The binder covers a surface of the bacterial acyl-CoA thioesterase YigI that combines helices, a neighbouring strand and nearby loops. A minibinder of 94 residues, it starts with its first helix against the helical part and its sixth strand paired with the target's strand. All structures and binding outcomes here are computed predictions, and none has been measured experimentally.

Target sequence: MVQFETRAENYQERVLSSFGKQSFLETLGGTITHLAPGEVDITLEAKKGLQQQHGFFHAGVTTSIMDSAAGYAAFSLFGAGDGVLTSEFKANLLNPARGEKLIAKGRVIKPGRTLTVCQGDVYSYLDGNEIHVATGLFTMVRAEGLEP

Starting binder: MTYRYEYDGQEFLLRPATDDPNNAAYVARSEDGKVVVAFVKDERYSEGVAQVFRYIRDNRLRRALVVINILNPDGSLRPLAEARYRSLEDLADQ

Structure prediction before any mutation:
């Protein structure tokens, strides 16, 4: 595990407070299940409305939770008062998102003053089997004064 | 008010995080201090989360598994977080 220094003493509180306010994540039902400087996992259980007609999670759900995990990973390193915005990303959907849950793993690759580069990975779980369903590279912008 | 909650085979009795009418969270911890469980009132997210972390700091916990649920007005729970907490002091000692 690569450790980064956080700029805020209370980064766990800041991440959880921001996460709890996100109405979209509330709609999806996501839970933070890992939180360390530059590292966030979001777990999402299957439920009505998240799956497409063949029972896989919608690609939009997968992509959104990946973006959220990457963004919060970057946000965890920022100082009090700062927000995070996604500038750009590229995602590859690797396998159908079969199973009863998703785990999106956001990891900072390179922190910077203005730009932070993160990797996102999403896994689905079916009967104890892990399926790598998405990967992406994210560029996050530190938005001074825009802490949510 | 108090709430009963079972986590990982252990029962917790959650009590208000603060004594004043602005209480927004209910908290309890295991005897060894390794698990903290909390309910945060749905209508007062930010205040509730802040109260949970004040509880953690006031009890000087360096490491804990922190399990937070949102408490809806109808009494139902929605998971918000289940993750390891490490104080900045603990991180610096590593």

Each round makes one change to the incumbent, the best design so far.

## Round 1: position 57

What follows from changing arginine 57 to histidine in the binder's first helix?

Prediction: The change is predicted to be neutral, so Arg57 stays. Its salt bridge to target Glu13 disappears and histidine finds no lasting partner, suggesting that this bridge is dispensable.

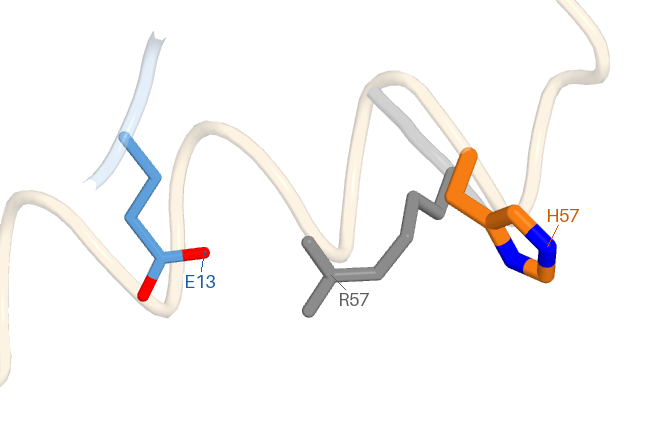
Arginine 57 to histidine beside target Glu13, with the old side chain gray, the new one orange and target residues blue. Dashes in these pictures mark polar contacts in a single prediction; a bond that most other predictions lack is treated as absent in the text.

## Round 2: position 80

How does leucine 80 to tyrosine, in the binder's sixth strand, fare?

Prediction: It is predicted to be deleterious, and Leu80 remains. Leucine rests against target Phe19 while its backbone hydrogen-bonds to target Ile32. The variant cannot be placed reliably, perhaps because a rigid ring crowds this pairing.

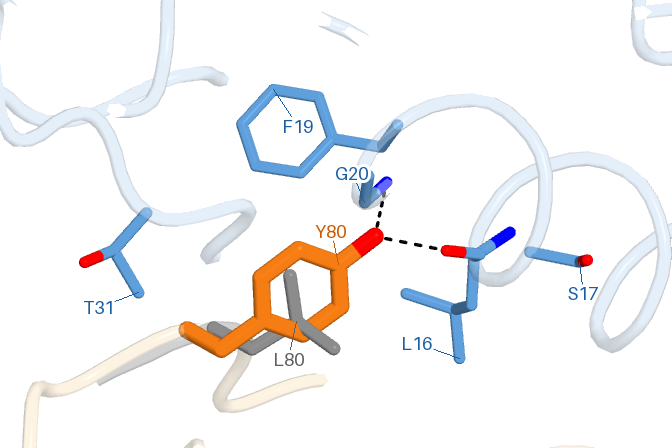
Leucine 80 to tyrosine, near target Leu16, Phe19 and Gly20.

## Round 3: position 42

In a binder loop, what does aspartate 42 to lysine do?

Prediction: This change is predicted to be beneficial, and Lys42 joins the incumbent. Aspartate held a negative charge near target Glu26, whereas lysine forms a salt bridge with it. Turning repulsion into attraction probably explains the gain.

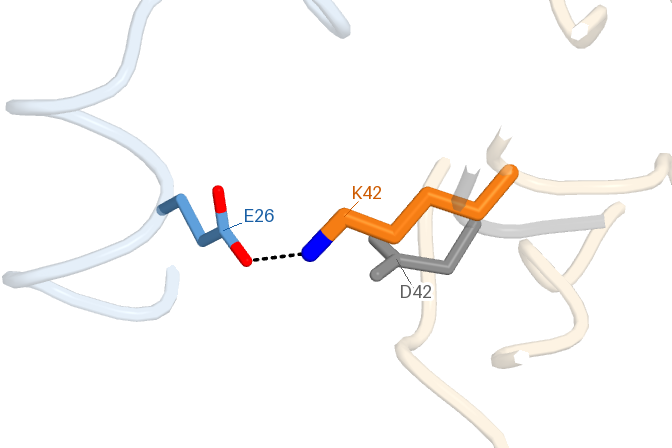
Aspartate 42 to lysine, beside target Glu26.

## Round 4: position 80

What about changing binder leucine 80 to methionine?

Prediction: The effect is predicted to be neutral, leaving Leu80 in place. Methionine keeps the contact with target Phe19 and the backbone bond to Ile32, and also reaches target Leu16 and Gly20. A flexible hydrophobic chain apparently fits without adding an advantage.

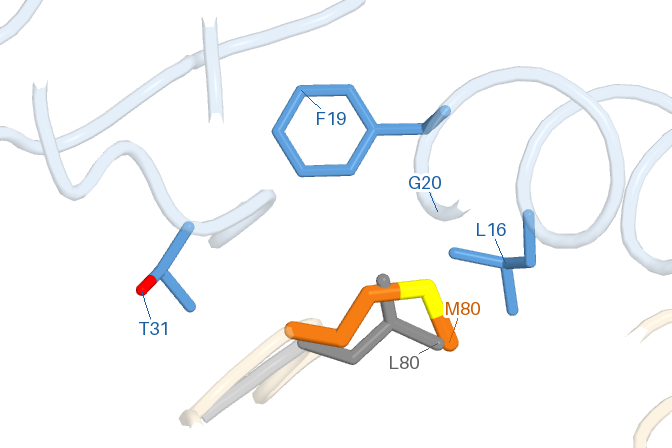
Leucine 80 to methionine, near target Leu16, Phe19 and Gly20.

## Round 5: position 50

Does alanine 50 to arginine, in the binder's first helix, matter?

Prediction: Arginine is predicted to be neutral, so Ala50 stays. Both residues only graze target Glu13, and no salt bridge forms despite the opposite charges.

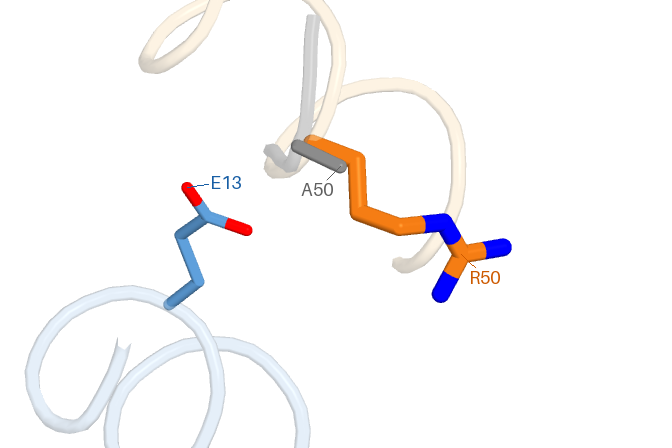
Alanine 50 to arginine, beside target Glu13.

## Round 6: position 53

On the same helix, how does phenylalanine 53 to arginine fare?

Prediction: It is predicted to be strongly deleterious, and Phe53 is kept. The ring lies against target Gln12, Glu13 and Leu16. Arginine leaves Gln12 and Leu16, touching target Asn10 and Glu13 and hydrogen-bonding to the Glu9 backbone. These polar contacts seem a poor substitute for hydrophobic packing.

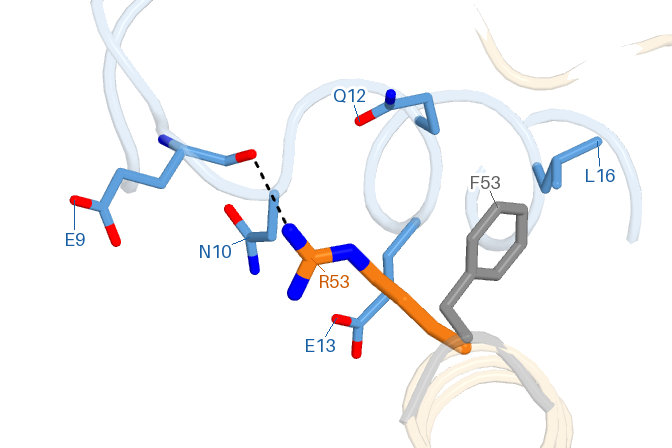
Phenylalanine 53 to arginine, among target Glu9, Asn10, Gln12, Glu13 and Leu16.

## Round 7: position 82

What comes of glutamate 82 to valine in the binder's sixth strand?

Prediction: The swap is predicted to be neutral, and Glu82 remains. Either residue bonds to target Ile32 backbone to backbone, which probably makes the side chain unimportant.

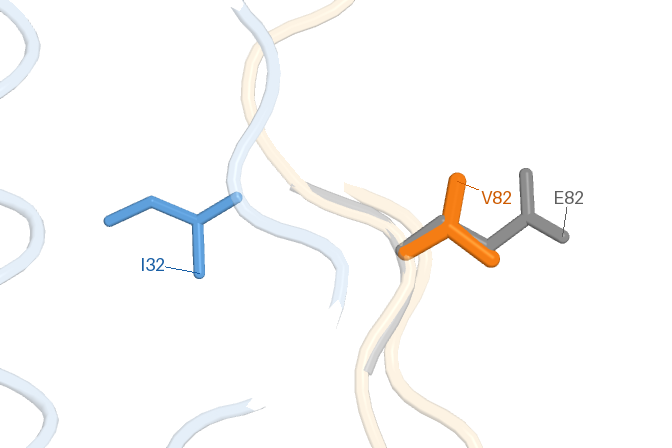
Glutamate 82 to valine, beside target Ile32.

## Round 8: position 83

One step along that strand, what does alanine 83 to isoleucine do?

Prediction: Isoleucine is predicted to be neutral and is not adopted. It extends alanine's contacts with target Thr33 and His34 to Ile32 and Leu35. Meanwhile binder Arg86 loses its backbone hydrogen bond to target Gln12, which may offset the added packing.

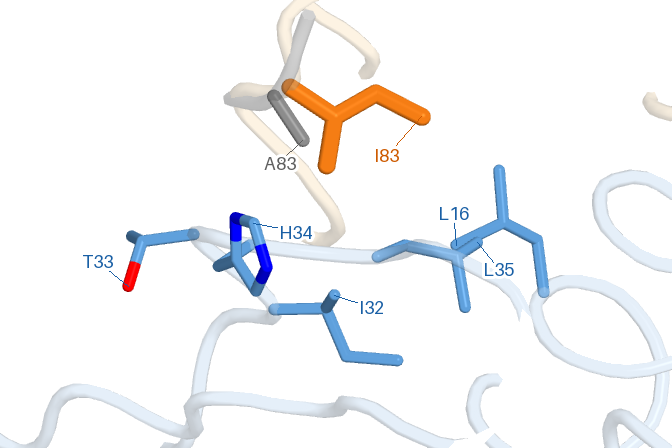
Alanine 83 to isoleucine, near target Ile32, Thr33, His34 and Leu35.

## Round 9: position 45

How does the binder respond to tyrosine 45 to isoleucine in its first helix?

Prediction: The change is predicted to be beneficial, and Ile45 is carried forward. Tyrosine touched target Ser17, Gly20 and Lys21 and hydrogen-bonded to the Gly20 backbone. Isoleucine keeps only the packing against Gly20 and Lys21, but binder Val49, Ile70 and Pro79 now meet target Leu16, Gly20 and Thr31, respectively. The smaller side chain may let the surfaces settle closer.

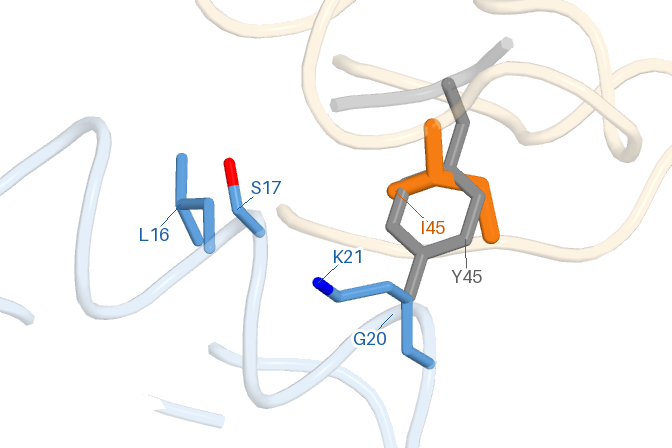
Tyrosine 45 to isoleucine, near target Ser17, Gly20 and Lys21.

## Round 10: position 83

What follows from changing binder alanine 83 to tyrosine?

Prediction: Tyrosine is predicted to be beneficial and enters the incumbent. It retains alanine's contacts with target Thr33 and His34, adds Leu35, and both touches and hydrogen-bonds to target Gln12. Binder Arg86 also regains its backbone bond to Gln12. The hydroxyl-tipped ring appears to link the target's strand and helix.

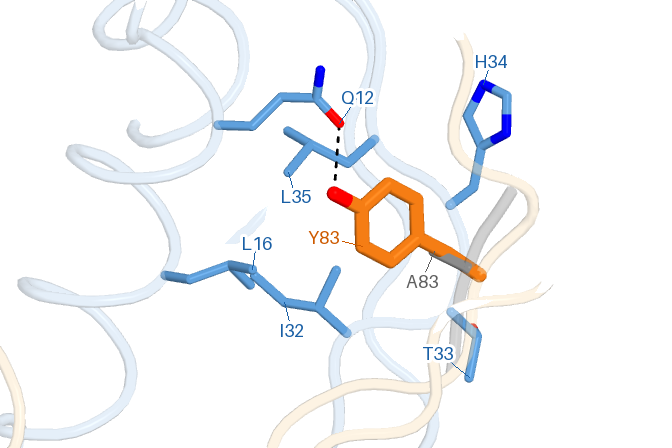
Alanine 83 to tyrosine, among target Gln12, Thr33, His34 and Leu35.

## Round 11: position 83

What is the effect of binder tyrosine 83 to leucine?

Prediction: This is predicted to be deleterious, so Tyr83 stays. Leucine lies against target Leu16 and Ile32 through Leu35 but gives up target Gln12, as do binder Tyr85 and Arg86. Hydrophobic contact alone seems unable to replace those interactions.

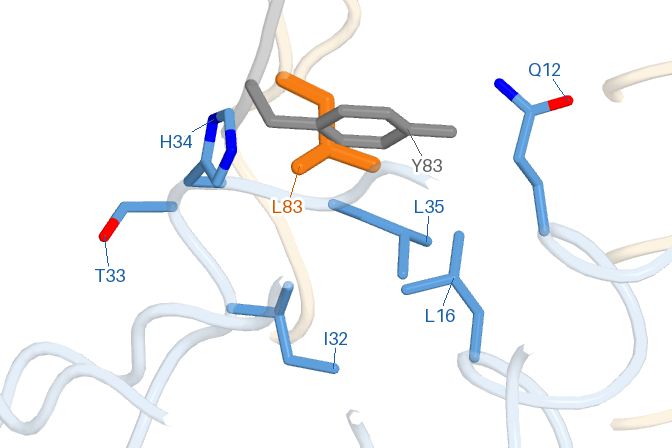
Tyrosine 83 to leucine, near target Gln12, Leu16 and Ile32 through Leu35.

## Round 12: position 91

In the binder's second helix, how does leucine 91 to isoleucine fare?

Prediction: The exchange is predicted to be neutral, and Leu91 is kept. Both isomers rest on target Pro37, and isoleucine's extra contact with target Gln3 apparently adds little.

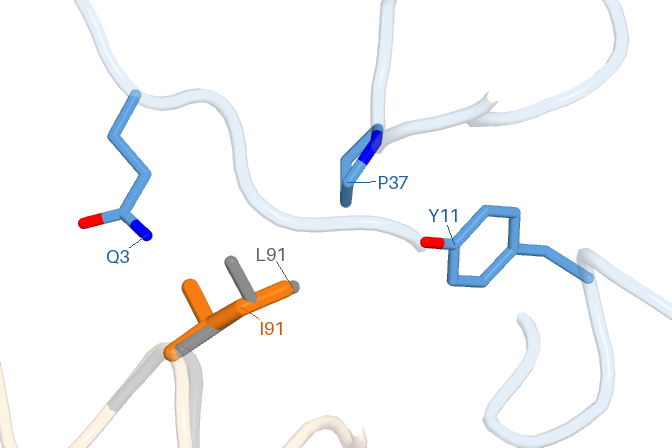
Leucine 91 to isoleucine, near target Gln3, Tyr11 and Pro37.

## Round 13: position 83

Does changing binder tyrosine 83 to glutamine matter?

Prediction: Glutamine is predicted to be strongly deleterious, and the incumbent stands. It touches only target Thr33, abandoning Gln12, His34 and Leu35, while binder Arg78 loses its salt bridge to target Glu26. This polar chain seems to supply neither tyrosine's reach nor leucine's packing.

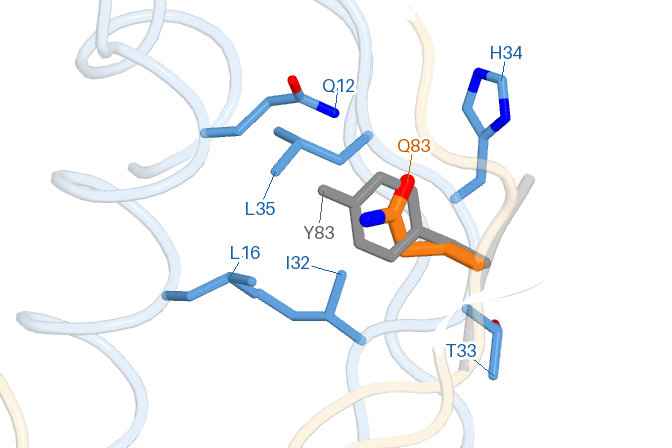
Tyrosine 83 to glutamine, among target Gln12, Thr33, His34 and Leu35.

## Round 14: position 50

What comes of alanine 50 to leucine in the binder's first helix?

Prediction: It is predicted to be neutral, so Ala50 remains. Like alanine and arginine, leucine merely brushes target Glu13, suggesting a position at the margin of the interface.

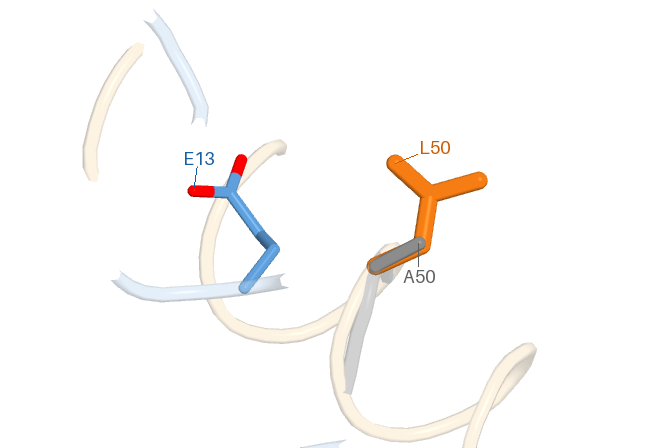
Alanine 50 to leucine, beside target Glu13.

## Round 15: position 6

What does glutamate 6 to arginine do in the binder's first strand?

Prediction: The charge reversal is predicted to be neutral and is not kept. Neither side chain makes lasting contact with the target, so the charge probably has little to act on.

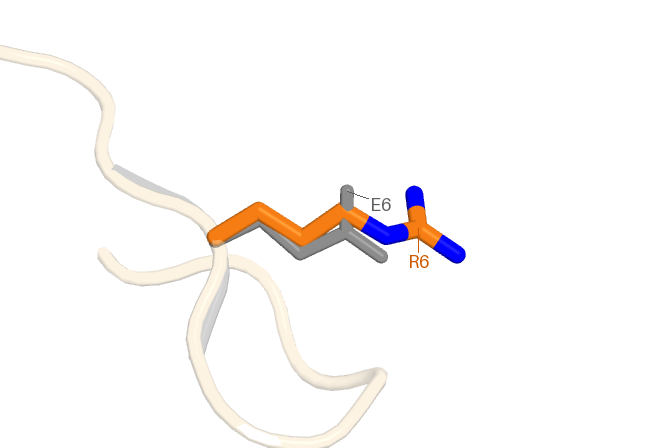
Glutamate 6 to arginine, with no target residue near enough to draw.

## Round 16: position 78

How does arginine 78 to proline, in the binder's sixth strand, fare?

Prediction: Proline is predicted to be strongly deleterious, and Arg78 stays. Arginine lies against target Glu26, forms a salt bridge with it and hydrogen-bonds to the backbone of target Gly20. The variant has no reliable modelled placement. Proline can form neither bond and may also distort the strand, and this round cannot separate those causes.

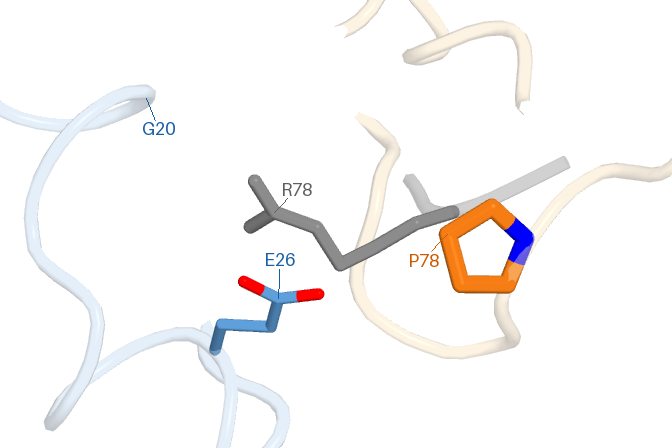
Arginine 78 to proline, overlaid on the incumbent's pose beside target Gly20 and Glu26.

## What the target wants

The best design overall comes from round 10 and combines Lys42, Ile45 and Tyr83. Together these changes are predicted to be strongly beneficial relative to the start, and the interface is modelled with confidence.

Final binder: MTYRYEYDGQEFLLRPATDDPNNAAYVARSEDGKVVVAFVKKERISEGVAQVFRYIRDNRLRRALVVINILNPDGSLRPLAEYRYRSLEDLADQ

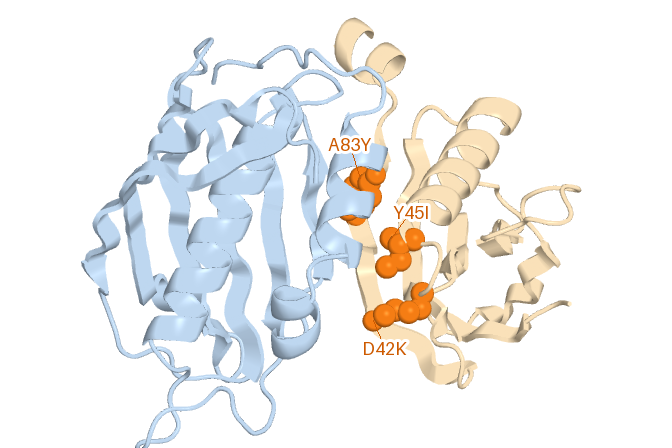
The final complex, with the target pale blue, the binder pale orange and side chains that differ from the start as orange spheres.

Against the target's helical surface, the predictions favor a hydrophobic ring at binder position 53, over target Leu16, and a compact hydrophobic residue at 45, over target Gly20 and Lys21. Near target Glu26 they favor positive charge, supplied by binder Lys42 and Arg78.

Along the target's strand, they favor backbone pairing with Ile32 through binder positions 80 and 82, with leucine or methionine at 80. At 83 they prefer tyrosine, which covers the strand and also reaches target Gln12. The changes tried at binder positions 6, 50, 57, 82 and 91 make little predicted difference.

The predictions argue against negative charge at binder position 42, arginine at 53, proline at 78, tyrosine at 80, and trading Tyr83 for leucine or, especially, glutamine.